# Binding the aromatic strands of an archaeal ADP-ribose pyrophosphatase

Let's begin with a tyrosine. It sits on a strand of our target, an archaeal ADP-ribose pyrophosphatase, and offers a partner two things: a ring to lean on and a backbone to pair with. Nearby lie tryptophans, basic side chains and acidic loops.

Here is the target: MEEKSREHVGAYTCVFNSDFSEMLLLWRKKEERDGKVIKGWGNVGGSVEPGETALEACAREAREEIGIDFDPKKLIHIGSKTSPETSLRKWSIYFYAVSMDESSEIKLNDESRGYGWFDRKELPNETLDSKEDILGWWALAEKAFKNGQIHI

And here is our starting minibinder, 92 residues long: SLPEERRRAFIFFAKKLAALMRELSENGAPAAEIHEKITAFLEEEKGAGNAIFSESILRSLRKSSASSLEPAFDIIRFAAKKVGRKYGVKLN

Structure prediction before any mutation:
Amino acid sequence: MEEKSREHVGAYTCVFNSDFSEMLLLWRKKEERDGKVIKGWGNVGGSVEPGETALEACAREAREEIGIDFDPKKLIHIGSKTSPETSLRKWSIYFYAVSMDESSEIKLNDESRGYGWFDRKELPNETLDSKEDILGWWALAEKAFKNGQIHI
Amino acid sequence: SLPEERRRAFIFFAKKLAALMRELSENGAPAAEIHEKITAFLEEEKGAGNAIFSESILRSLRKSSASSLEPAFDIIRFAAKKVGRKYGVKLN
Repeated sequence: MEEKSREHVGAYTCVFNSDFSEMLLLWRKKEERDGKVIKGWGNVGGSVEPGETALEACAREAREEIGIDFDPKKLIHIGSKTSPETSLRKWSIYFYAVSMDESSEIKLNDESRGYGWFDRKELPNETLDSKEDILGWWALAEKAFKNGQIHI
Repeated sequence: SLPEERRRAFIFFAKKLAALMRELSENGAPAAEIHEKITAFLEEEKGAGNAIFSESILRSLRKSSASSLEPAFDIIRFAAKKVGRKYGVKLN
């Protein structure tokens, strides 16, 4: 049995309002080549391209997907996850967090059909990631920002 | 009691909203019409004494956007469920 060693790397940004009471989610709808439709509320982000870091990918994706130029120094790494060892396809995903003024103009590209600011106590029904994962990232982001003035 | 009165008032309000959403869905309304009709309903309800419900939902709608039916309805459902939680009402 021959394994593929190439790793797919993703980078996503959890975008919050200033008091971290709400998270920006985008409604994504994509048709895969096999005819499957992947849809739901998800974070800003995507694949890390050759030659760029996960942080650089987060900044690029925000410009492309929501029209926002985040200062890279304000993007705080909050975690990552990787494929199980038994996975035939190896992948890693890096998660960052940032806050922004929720009154800022969001300019969607054609990958998303909507955006909204959602409270953690009542997330939308269809999310691309599990609600447990989203809430976990929320907790990590709050911790990171409370400690962000004290980078250790 | 007053909290029970407000809970019952919200249930009536939510039933009217759900009926409007069902009508829009069954008629195949585009996202822009959904936004327009829901906003008009909320403004009418505000004037009819349901401002405590409609203002919260209007604030959520104003800071969001949707160009298709699915996200448009999800934003409205989220906003209504958020208000319902304040009054001990679980919406489906």

That tyrosine is the target's Y115. A binder loop runs alongside it, while the binder's fourth helix crosses the target's W27, W41 and F118 to reach E122. Every structure and binding effect we discuss is inferred by computation, not observed. We compare each design with the parent, meaning the best design so far.

## S65N and S68F

We start in the binder's loop, where S65 rests on the target's Y115 and pairs with its backbone, and S68 grazes the target's R113. This design ranks far worse. N65 keeps the pairing and F68 settles against R113, but the binder's P71 loses its packing on R113, as does E70 on the target's K39. The new ring may disturb the neighboring helix, though either substitution could be responsible.

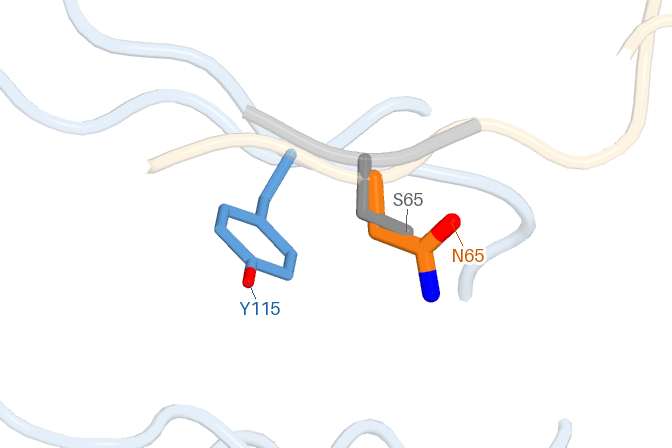
S65N beside Y115, with the old side chain in gray, the new one in orange and the target in blue. Dashes in these pictures mark polar contacts in a single prediction; the text goes by what most predictions agree on, which may be fewer bonds.

## S67Q

The binder's S67 hydrogen-bonds to the backbone of the target's R113 through both its own backbone and its hydroxyl. With glutamine here, the design ranks far worse, and no reliable pose emerges. Glutamine is probably too long to replace a hydroxyl that works so close to the main chain.

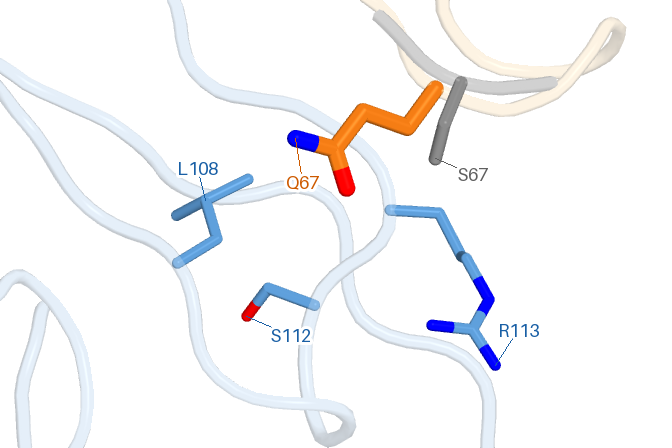
S67Q near the target's L108, S112 and R113.

## A66Y and D74Y

Now take two tyrosines at once. In the loop, A66 only brushes the target's R113 and G114; on helix 4, D74 lies against the target's W41 and hydrogen-bonds to it. The pair ranks far worse, and the binder cannot be placed with confidence. Crowding at the loop and loss of the bond to W41 are both plausible causes.

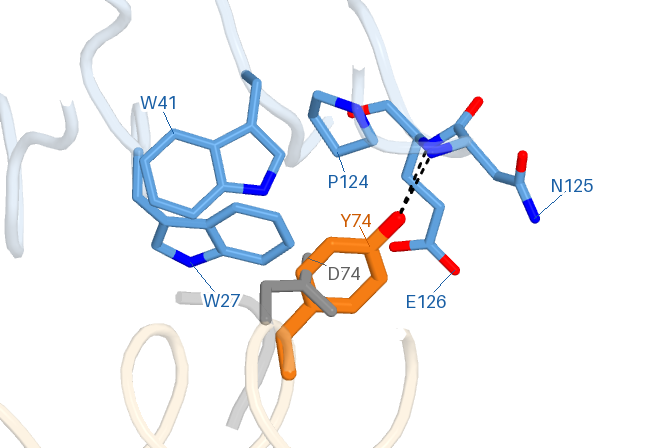
D74Y among the target's W27, W41, P124 and E126.

## K63H and E70M

K63, on helix 3, forms salt bridges with the target's E22 and E102 and leans on W117. E70, on helix 4, touches the target's W27 and bridges to K39. Replacing both gives a design that ranks worse.

H63 now meets Y115, M70 retains only W27, and the pose shifts. The binder's S65 pairs with R113 in place of Y115, and S67 loses its backbone pairing. The missing salt bridges may have helped hold the loop in register.

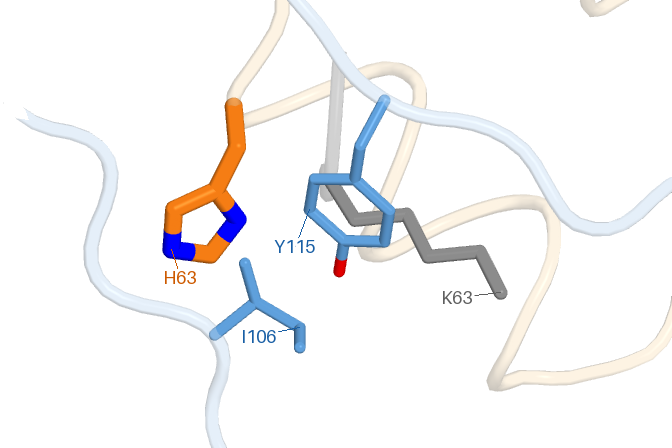
K63H near the target's I106 and Y115, with the old binder laid onto the new pose.

## S65D

We return to S65, the backbone partner of the target's Y115, and change it alone. Aspartate ranks far worse, leaving the pose uncertain. One reading is that a charge is costly here, since a carboxylate would shed water with no positive partner to compensate.

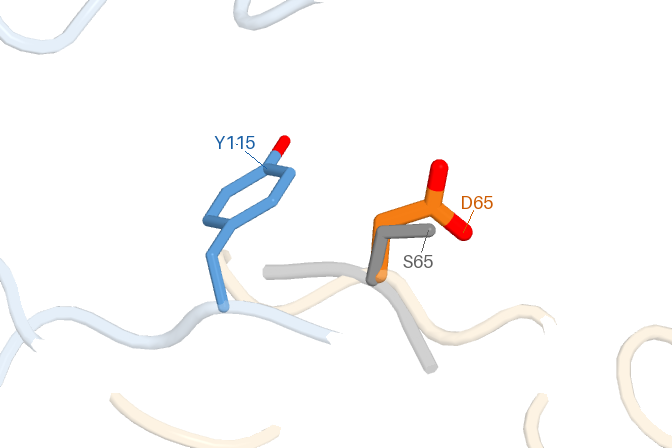
S65D next to the target's Y115.

## S64E and F78Y

The loop's S64 makes glancing contact with the target's Y115 and G116, while F78, on helix 4, sits against the target's F118, D119 and E122. Together these substitutions rank far worse. Without a dependable pose, we cannot tell whether the added charge or the added hydroxyl is to blame.

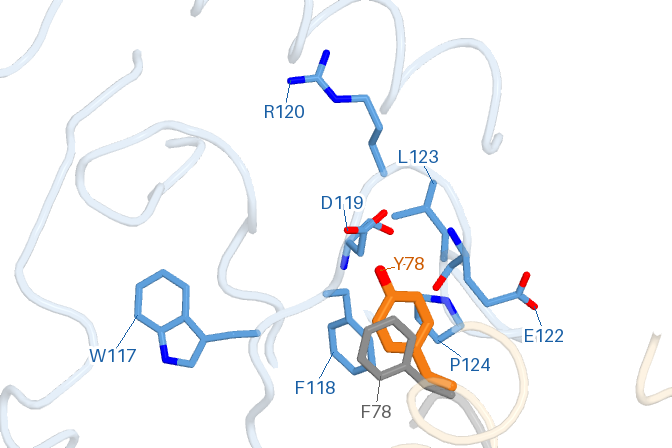
F78Y laid onto the parent's pose, near the target's F118, D119 and E122.

## F78W and R85E

Here F78, with those same neighbors, changes along with R85, which bridges to the target's E122 and hydrogen-bonds to the backbone of K121. The result ranks far worse.

W78 reaches further, to the target's L123 and P124, but E85 has no lasting partner. The binder's D74 also loses its packing on W41, and K82 its bridge to E22. Putting an acid beside an acidic loop is a likely penalty, and the larger ring may unsettle the helix too.

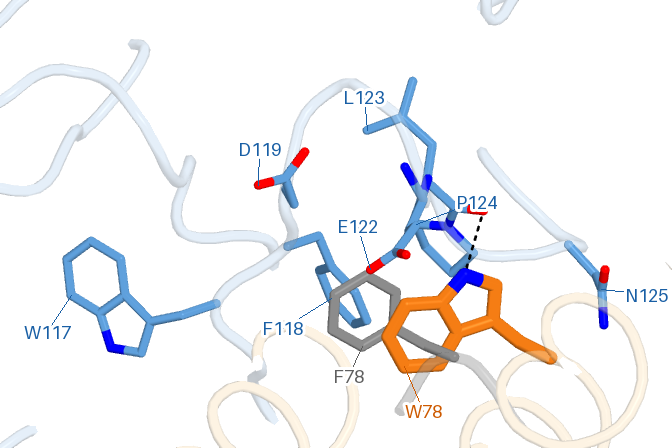
F78W with the target's F118, E122, L123 and P124.

## L69A

L69 lies at the start of helix 4 and makes no sustained contact with the target. Trimmed to alanine, the design ranks better and becomes the parent. A69 has no steady partner either, so the contacts do not explain the gain. Perhaps the smaller residue changes how the loop and helix settle together.

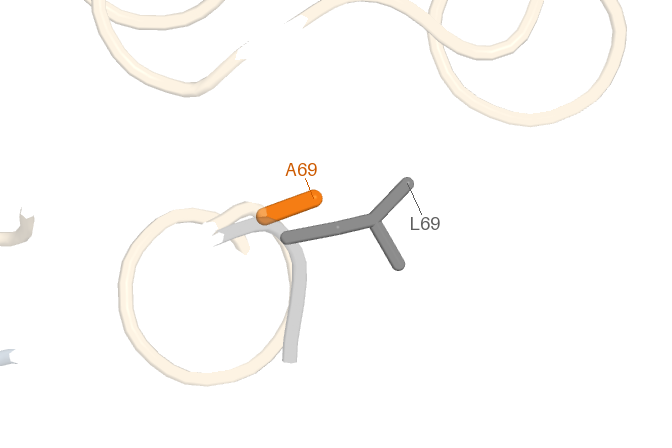
L69A, with no target residue close enough to be drawn.

## S68D and F78A

In our new parent, S68 skims the target's R113, and F78 rests on the target's F118 and E122. This combination ranks better, so we carry both substitutions forward alongside L69A.

D68 packs against R113 and forms a salt bridge with it. The binder's S67 gains a hydrogen bond to that arginine, although P71 loses touch with it. A78 still reaches F118. The new charge pair is an attractive explanation, but reduced bulk at 78 could also contribute.

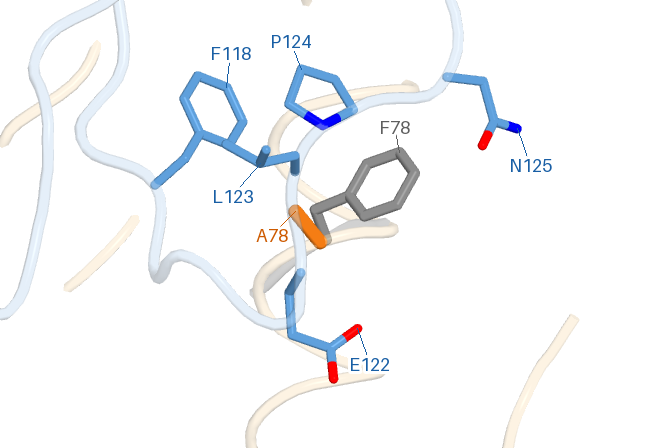
F78A facing the target's F118, E122 and P124.

## S65M and E70D

S65 lies along the target's Y115, and E70 contacts the target's W27 and K39, close to the like charge of E126. Lengthening one and shortening the other leaves the ranking about the same, and we keep the parent. M65 preserves the backbone pairing and adds the target's L108 and G114. D70 keeps the bridge to K39 but no longer packs there. The effects may be small, or they may cancel.

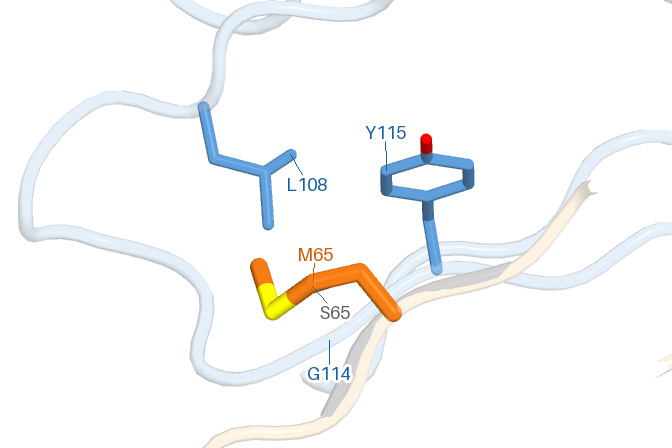
S65M beside the target's L108, G114 and Y115.

## D68E

What about a longer acid at 68, where aspartate bridges to the target's R113? It ranks about level with the parent and is not kept. E68 bridges to both R113 and the target's K29, while the binder's S67 gives up a hydrogen bond to R113. The extra reach seems to trade one interaction for another.

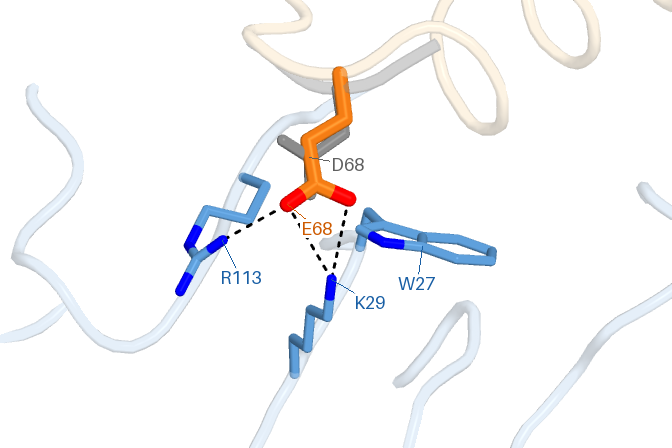
D68E with the target's W27, K29 and R113.

## S60T and K63R

Both positions are on helix 3. S60 has no stable target contact, whereas K63 engages the target's E22, E102 and W117. The ranking hardly moves, so the parent stays. T60 remains unengaged, and R63 holds E22 and W117 but loses E102. A new bridge from the binder's K82 to the target's D119 may offset that loss.

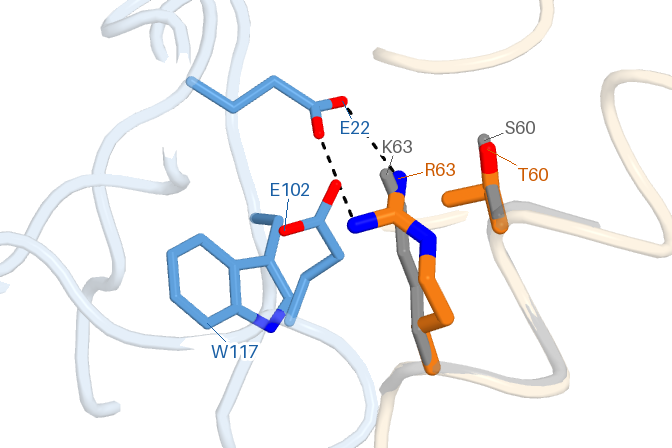
K63R and S60T, shown with the target's E22, E102 and W117.

## K81L and K82H

On helix 4, K81 leans on the target's E122, and K82 bridges to the target's E22 while touching D119. This design ranks about the same and is set aside. L81 still meets E122, suggesting that lysine's hydrocarbon stretch supplies that contact. H82 loses the salt bridge but touches D119 and hydrogen-bonds to E122, which may compensate.

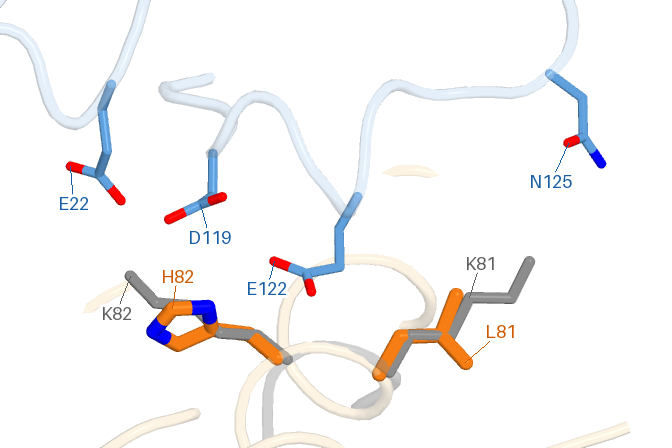
K82H and K81L near the target's E22, D119 and E122.

## S65V

Next, a branched side chain replaces the serine paired with the target's Y115. We see essentially no change in rank, and serine stays. V65 maintains both pairing and packing, while the binder's S67 exchanges some hydrogen bonding to R113 for packing. The hydroxyl at 65 appears dispensable in this parent.

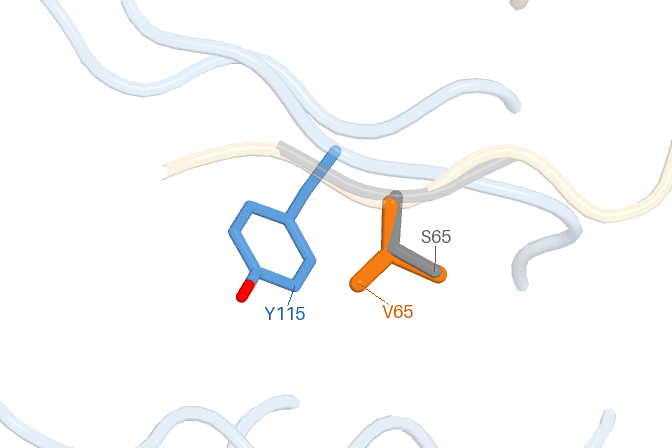
S65V against the target's Y115.

## S65Q

The same serine, still lying against the target's Y115, now becomes glutamine. The design ranks alongside the parent without replacing it. Q65 keeps both kinds of contact, though the binder's S67 drops a hydrogen bond to R113. Because the pairing uses main-chain atoms, it can presumably accommodate several uncharged side chains.

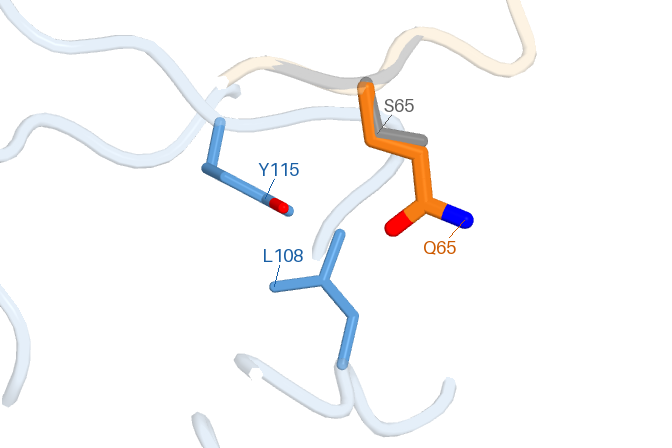
S65Q near the target's L108 and Y115.

## K82R

The binder's K82 pairs with the charge of the target's E22 and rests against D119. Arginine ranks about the same, so we retain lysine. R82 forms salt bridges with both acids, but an additional surface bridge may be worth little when water competes for the same charges.

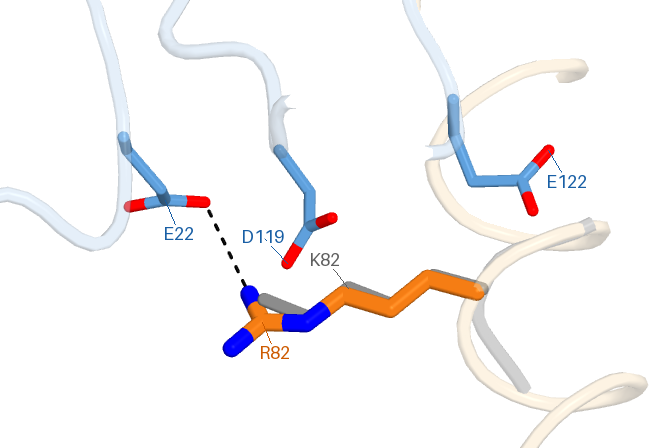
K82R with the target's E22, D119 and E122.

## E70Q and R85N

E70 touches the target's W27 and bridges to K39, with E126 close by. In this parent, R85 bridges to the target's D119 and E122. Neutralizing both makes no real difference to the ranking, and the parent stands. Q70 stays on W27 and hydrogen-bonds to E126, while N85 hydrogen-bonds to E122. Those bonds, with less repulsion near E126, may balance the lost bridges.

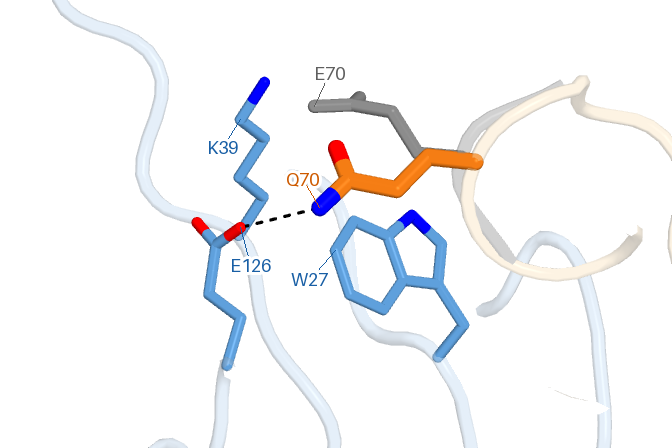
E70Q among the target's W27, K39 and E126.

## L69A, S68D and F78A together

The best design overall carries these three substitutions. It ranks far better than the start, and its interface is predicted with confidence.

Here is its sequence: SLPEERRRAFIFFAKKLAALMRELSENGAPAAEIHEKITAFLEEEKGAGNAIFSESILRSLRKSSASDAEPAFDIIRAAAKKVGRKYGVKLN

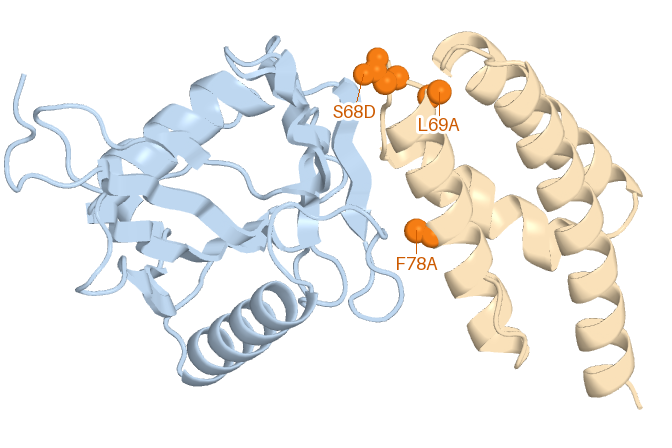
The whole final complex, with the target in pale blue, the binder in pale orange and the side chains changed by S68D, L69A and F78A as orange spheres.

So what does this target want? The predictions favor a binder loop that pairs its backbone with the target's Y115 and R113 through positions 65 and 67. They favor serine at 67, and accept serine, valine, glutamine or methionine at 65. Either acid at 68 complements R113, although the gain with D68 comes jointly with A78. Alanine is preferred to leucine at 69, for reasons the contacts leave open.

On helix 4, the favored arrangement sets P71, D74 and I75 against the target's W41, with D74 supplying a hydrogen bond, and a small residue against F118. Position 70 lies on the target's W27 and offers an acid or amide to nearby charges. Positive side chains at 63, 82 and 85 suit the target's acidic loops, though some hydrogen-bonding replacements at 82 and 85 hold level in combination.

The predictions argue against aspartate at 65 and glutamine at 67. Less certainly, since these come in pairs, they discourage aromatics at 66, 68 and 74, larger rings at 78, acids at 64 and 85, asparagine at 65, and removing the charges at 63 and 70 together.